# Nanobody side chains at the RimI interface

This site on the ribosomal protein S18 acetylase RimI from Haladaptatus mixes aromatic side chains with acidic residues and exposed backbone. A nanobody binding here has to cover nonpolar surface while finding partners for the polar groups it takes out of water.

Each effect described reflects a model's assessment of a predicted interface, so structures and outcomes alike were computed rather than measured.

Target sequence: MGDIEIRPACVSDVPDIRRVARRSWFDSYADFLSTTVIEAELSTWYTPDAVETAVTDPTRPYFVAVDGDIVVGYSKGVADTPVADLSTLYVSPDCQHGGVGTRLLEIVSDELESRGATTLELTVFAENDGAIGFYEARGFERVGEQISELEAGSAPEYVYRTELDP

Starting nanobody: QVQLQESGGGLVQAGGSLRLSCAASGNRFRSYIMGWYRQAPGKEREFVAGIDGGSTNYADSVKGRFTISRDNAKNTVYLQMNSLKPEDTAVYYCAAFYPQSMSRYWGQGTQVTVSS

The two are predicted to dock like this:
């Protein structure tokens, strides 16, 4: 049970990132998406090539949280100015170390700010109370609503935004 | 919120080509994974092609014939369809996905008809 390290992702992390994504998606979405849909999306968008491309993309700051030799979480931004985006943040449900999500958010936010962003935006499902609570506790404010059209029907979402400090 | 509008569909002879365009409005185009799906009469909507940054993915039935691309400056995604077959006949839908929430946004579709 060593300290968690937060560092930039590299190509050798790709298998672990894919494992964390799978575990996190089933944990987060299985209550309102079918397991067949979740698996299809993972198979389409989390292929080894897709994750490697994202990890090596200089416009997409990508970080991992590591416990010993094991990746337990990751975060990825999309650099842009003045508004950057938090495109993913997941912590494995198997991780028993608190505060990992906060540290992953802080490092990606700091990197996006250093590249010139003044605000950070993200979107979460309205039914995802855990994510909503996490981001609101960290200074994000709801600034909009939208509708996602899922295979099972429409799902409302919230757009959240926070100001980034230099 | 993103709004998607497809264009470029029509009637084409087998062996011909078409280029579909999908204009996106709204914010955060760069943050979306973009894709094309299609639905033939009486069938379920099926994946055709997707693009996430520099990474592309294709259904086996279109590999080698179709090419997806995107132009972030124009907020537009394209599907170049070559060597068209009658079984490619369908309504083609543009889709945008936001991975953090698995959000999906759909266009209204454009008809492609391939005659023999």
């Amino acid at each position: 049970m060593g300290d968690i390290e937060i560092r930039p992702a590299c190509v050798s992390d790709v298998p672990d990132i894919r494992r964390v994504a799978r575990r996190s998606w089933f944990d987060s979405y299985a209550d309102f998406l079918s397991t067949t849909v979740i698996e299809a999306e993972l198979s389409t968008w989390y292929t080894p090539d897709a994750v490697e491309t994202a990890v090596t993309d200089p416009t997409r700051p990508y970080f991992v949280a590591v416990d010993g030799d094991i990746v337990v979480g990751y975060s990825k931004g999309v650099a842009d100015t003045p508004v950057a985006d938090l495109s993913t943040l997941y912590v494995s449900p198997d991780c028993q170390h608190g505060g990992v999500g906060t540290r992953l958010l802080e490092i990606v936010s700091d990197e996006l700010e250093s590249r010139g962003a003044t605000t950070l935006e993200l979107t979460v499902f309205a039914e995802n109370d855990g994510a909503i609570g996490f981001y609101e506790a960290r200074g994000f404010e709801r600034v909009g609503e939208q509708i996602s059209e899922l295979e099972a029907g429409s799902a409302p979402e919230y757009v959240y935004r926070t100001e980034l400090d230099p | 919120q993103v709004q998607l509008q497809e264009s470029g569909g029509g009637l084409v002879q087998a062996g011909g080509s078409l280029r579909l365009s999908c204009a996106a409005s709204g914010n955060r185009f760069r943050s979306y994974i973009m894709g094309w799906y299609r639905q033939a009469p009486g069938k379920e909507r099926e994946f055709v092609a997707g693009i996430d940054g520099g990474s592309t993915n294709y259904a086996d039935s279109v590999k080698g014939r179709f090419t997806i691309s995107r132009d972030n400056a124009k907020n537009t995604v394209y599907l170049q369809m070559n060597s068209l077959k009658p079984e490619d006949t369908a309504v083609y839908y543009c889709a945008a996905f936001y991975p953090q929430s698995m959000s999906r946004y759909w266009g209204q579709g454009t008809q492609v008809t391939v005659s023999s």

Numbering runs sequentially along each chain, without an antibody scheme. Every mutation was made in the nanobody, on the current lead (the best design up to that point).

## The W45 patch and the CDR3 tip

The first trial, F97->L, changed a CDR3 residue that rested on target W45. Predicted affinity rose, and the variant became the current lead. Leucine kept the W45 contact while hydrogen bonds shifted elsewhere, so the smaller side chain may have let the loop settle differently.

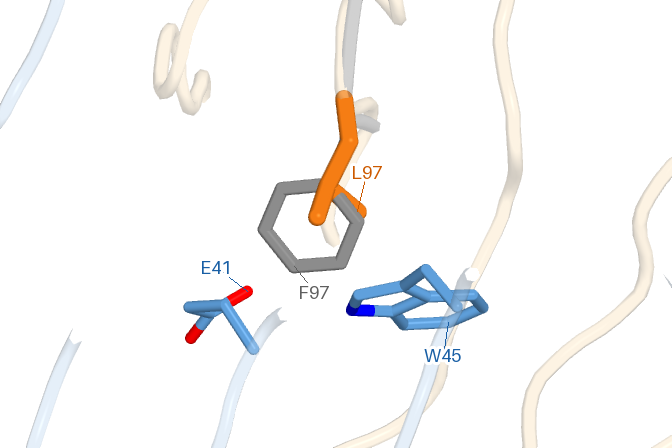
F97->L beside target E41 and W45, with the old side chain gray, the new one orange and target residues blue. Throughout, dashed lines are the polar contacts of just the one model drawn; the text counts only contacts that most of the models share.

In CDR1, I33->Q replaced another residue lying against target W45. The mutation was predicted to be neutral and was not kept. Glutamine also reached W45, suggesting that this contact did not require isoleucine.

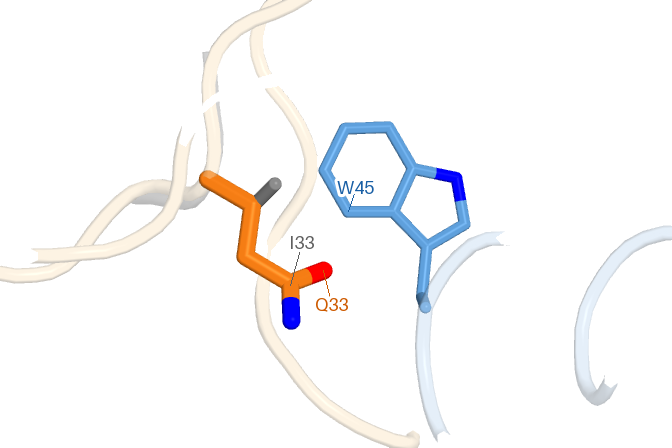
I33->Q beside target W45.

S101->P altered a CDR3 serine that touched target F125. This was computed to be favorable and was carried forward. Proline lay along target T123, V124 and F125, and its ring probably offered more nonpolar surface to that strand.

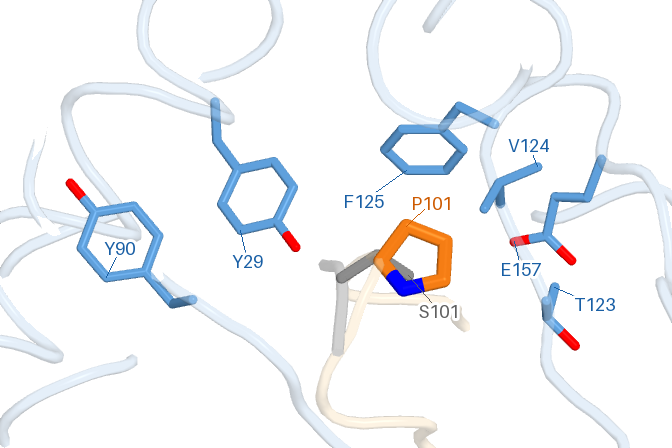
S101->P among target Y29, Y90, T123, V124, F125 and E157.

## The CDR2 edge and the flanks of CDR3

G53->P/S55->T changed a CDR2 glycine that grazed target R60 and a serine set against target A50 and T53. Predicted affinity fell, and the pair was dropped. Binder P53 met R60 through packing and a backbone hydrogen bond, while binder T55 hydrogen-bonded to target T53. Lost packing at A50 or strain from proline could be responsible, but the mutations were not tested separately.

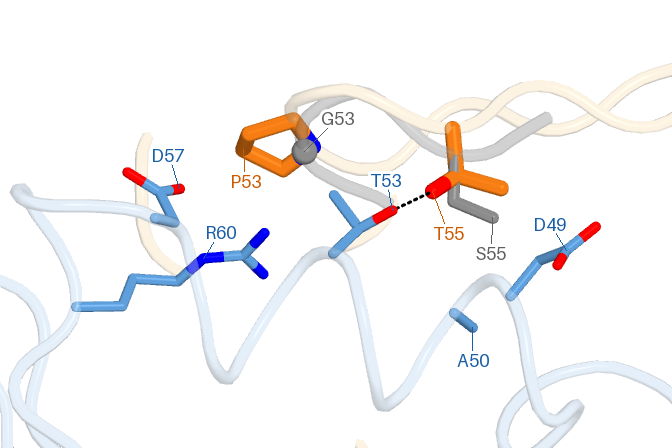
G53->P/S55->T near target D49, A50, T53, D57 and R60.

L97->F put phenylalanine back where leucine touched target W45. The reversion was predicted to be deleterious, so leucine stayed. The ring reached target W25 as well as W45, yet its bulk may have crowded the patch.

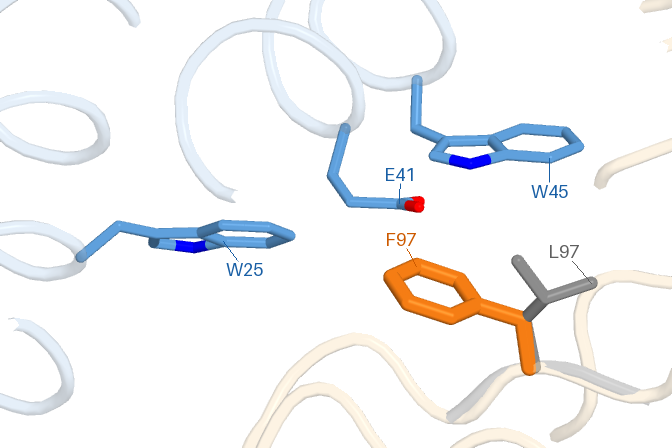
L97->F beside target W25, E41 and W45.

Y105->M replaced a CDR3 tyrosine that hydrogen-bonded to target Q146 and E157 and leaned on I147 and S148. It was computed to be unfavorable and was discarded. Methionine only brushed Q146 and I147, so the cost probably came from losing both the hydroxyl's bonds and the ring's packing.

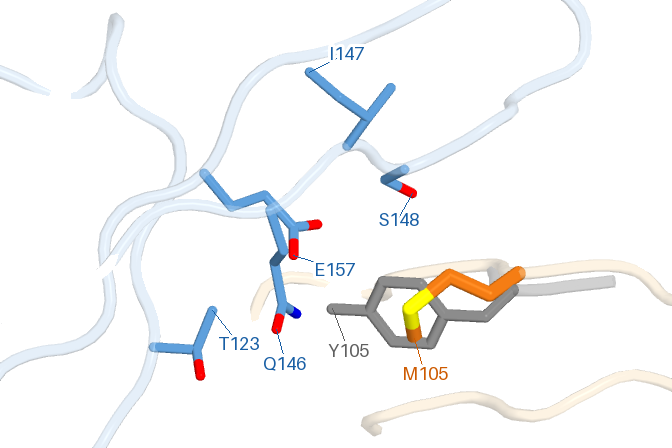
Y105->M near target T123, Q146, I147, S148 and E157.

## Around the aromatic cluster

I33->A/L97->F changed two residues that both contacted target W45. Predicted affinity held level, and the current lead stood. Both new side chains touched W45, with phenylalanine also reaching target W25. Since L97->F alone had been unfavorable, alanine seems to have offset it, perhaps by making room.

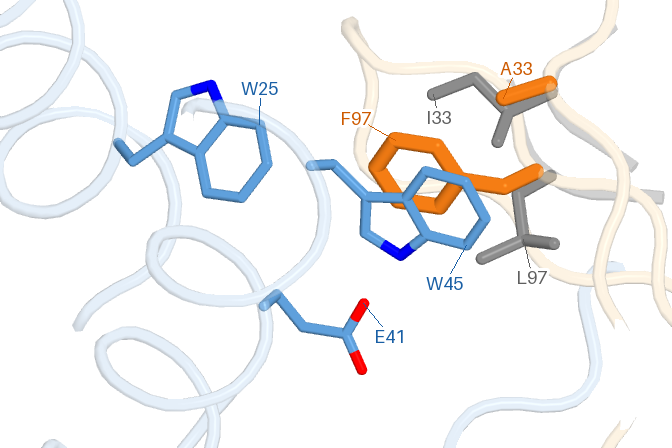
I33->A/L97->F beside target W25, E41 and W45.

G50->D/G54->H added side chains to two CDR2 glycines, which lightly touched target W45 and T53, respectively. Predicted affinity fell, and neither mutation was retained. The new residues found no steady partner, and binder F47 lost its packing against target T44 and W45. The added bulk or charge may have disturbed this side of the interface.

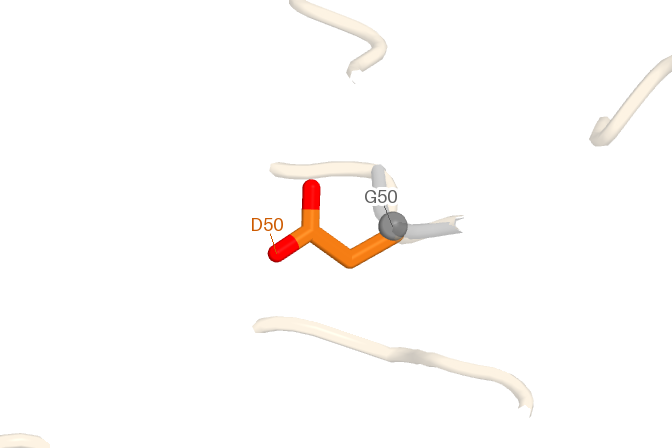
G50->D from the double mutant, with the old binder overlaid on the new pose.

P101->T exchanged the proline lying along target T123, V124 and F125. The computed effect was neutral, and proline remained. Threonine packed against V124 and F125 and hydrogen-bonded to target E157. Like proline, it covered more of the strand than the replaced serine had, which may explain why either served.

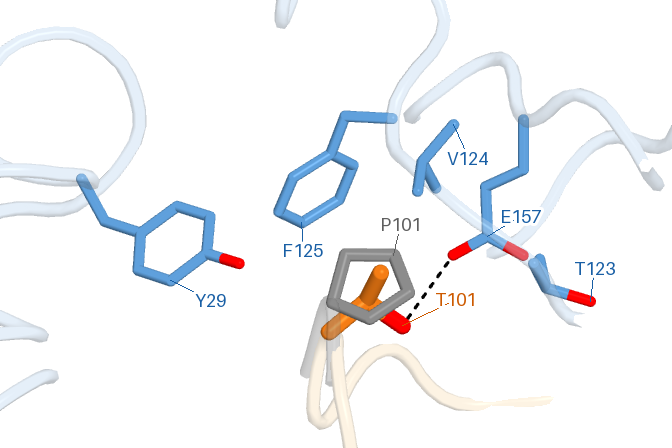
P101->T among target Y29, T123, V124, F125 and E157.

P99->F/M102->P changed a CDR3 proline on target T88 and a methionine nestled among target W25, Y29, L33 and E41. Together they were predicted to be neutral and were not adopted. Phenylalanine reached target W25, W45 and Y46, and the new proline traded E41 for target F125. The backbone bond from position 102 to Y29 disappeared, as did the bonds from binder Y98 to target D85 and L86. Gains and losses may have cancelled.

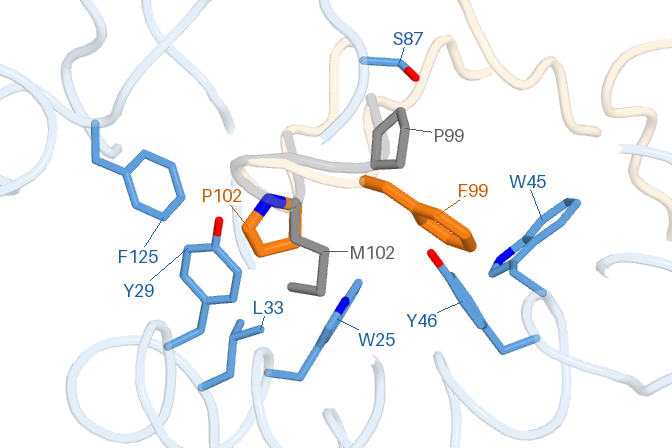
P99->F/M102->P among target W25, Y29, L33, W45, Y46, S87 and F125.

I33->A/P99->F combined mutations at residues touching target W45 and T88, respectively. The pair was predicted to be beneficial and entered the current lead. Alanine kept its W45 contact, while phenylalanine packed against target W25, W45 and Y46 and made a backbone hydrogen bond to target Y29. An aromatic ring plausibly suited this cluster, with alanine leaving space, although neither mutation was tested alone.

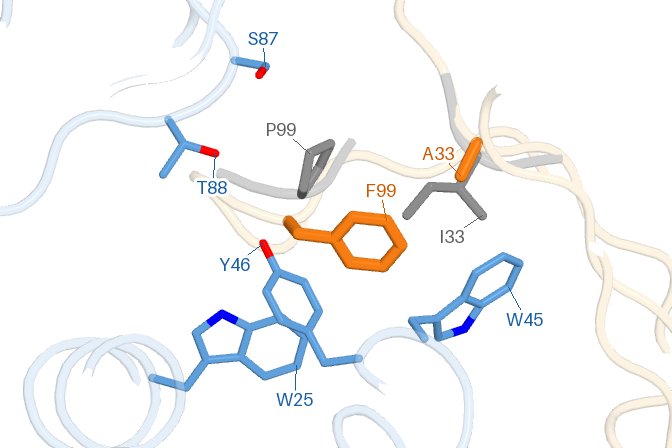
I33->A/P99->F among target W25, W45, Y46, S87 and T88.

G50->D was then made by itself, at the glycine that skimmed target W45. Predicted affinity fell sharply, so glycine was kept. Aspartate made no lasting target contact, binder A33 came off W45, and binder F47 came off target T44. A carboxylate without a partner probably fitted poorly beside this nonpolar patch.

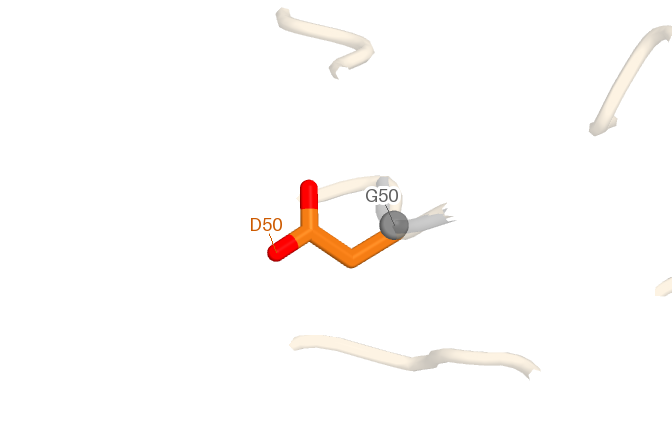
G50->D alone, with the old binder overlaid on the new pose.

## The T88 strand and the R60 rim

Q100->L replaced a CDR3 glutamine that lay against target T88 and L89 and hydrogen-bonded to the L89 backbone. Predicted affinity was essentially unchanged, and glutamine stayed. Leucine packed along target L86 through Y90 but could not make that bond, and binder F99 and M102 lost their backbone bonds to target Y29. Broader packing apparently balanced the polar losses.

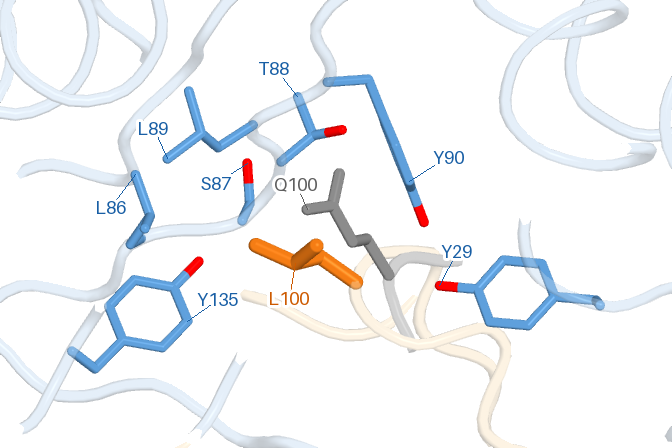
Q100->L near target Y29, L86 through Y90, and Y135.

R30->N changed a CDR1 residue whose backbone hydrogen-bonded to target R60. It was computed to be neutral and was left out. Asparagine preserved the bond, as might be expected for a contact made through the main chain.

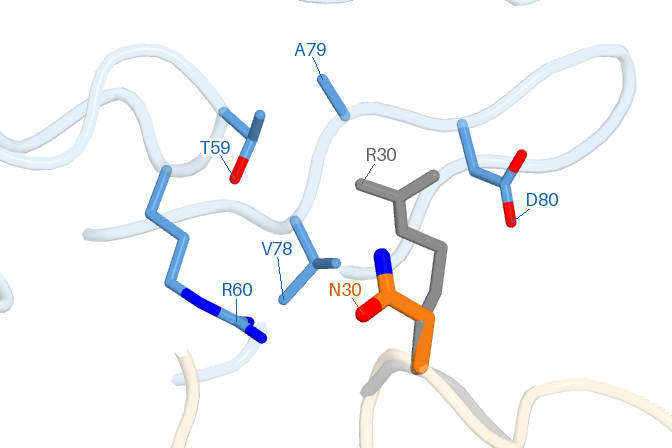
R30->N near target T59, R60, V78, A79 and D80.

D52->R reversed the charge of a CDR2 residue that touched target W45 and formed a salt bridge with target R60. The prediction showed no clear change in affinity, and aspartate was retained. Arginine lost the bridge and sat near the positive charge of target K76, but it packed against target W45 and Y46 and hydrogen-bonded to the W45 backbone. These contacts may have compensated for the poorer electrostatics.

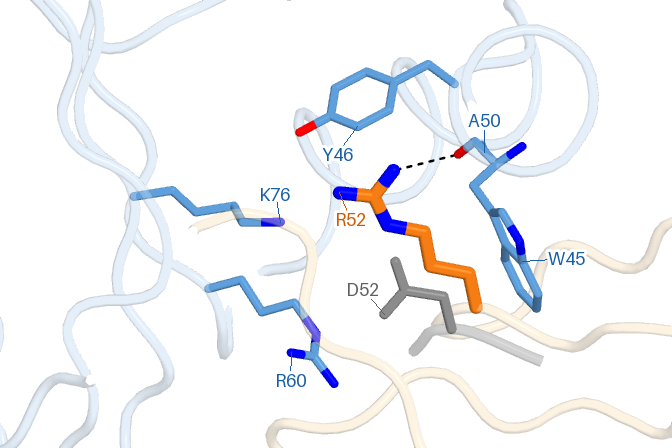
D52->R near target W45, Y46, A50, R60 and K76.

## The whole interface

The best design overall carried I33->A/F97->L/P99->F/S101->P. Its predicted affinity was far above that of the starting nanobody, and its interface was modelled with confidence.

Final nanobody: QVQLQESGGGLVQAGGSLRLSCAASGNRFRSYAMGWYRQAPGKEREFVAGIDGGSTNYADSVKGRFTISRDNAKNTVYLQMNSLKPEDTAVYYCAALYFQPMSRYWGQGTQVTVSS

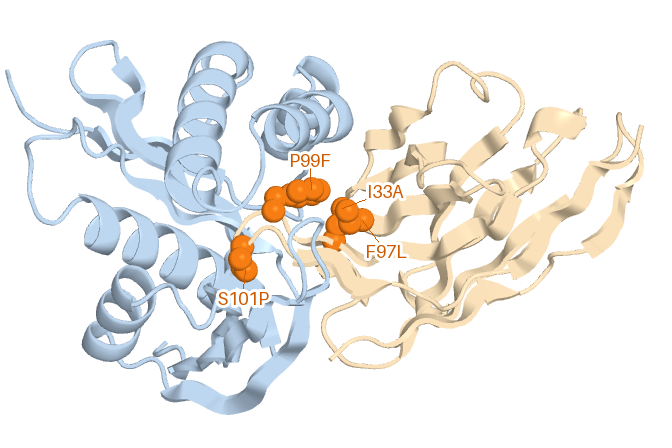
The final complex, with the target pale blue, the binder pale orange and side chains that differ from the start shown as orange spheres.

The predictions favored well-fitted nonpolar cover for target W25, W45 and Y46. On the binder, this meant leucine at 97 and an aromatic residue at 99 paired with a small one at 33, with F47 and M102 packing alongside. At binder position 101, proline or threonine suited the strand bearing target V124 and F125.

Around this core, the predictions favored tyrosine over methionine at binder position 105, where it both packed and hydrogen-bonded. Binder R28 formed salt bridges with target D85 and E121, and binder R104 with target E41, though neither arginine was varied. Binder positions 30, 52 and 100 each tolerated a quite different side chain.

The change the predictions most clearly disfavored was aspartate in place of binder G50, beside target W45. They also argued against phenylalanine at binder position 97 while isoleucine occupied 33, and against the G53->P/S55->T pair in CDR2.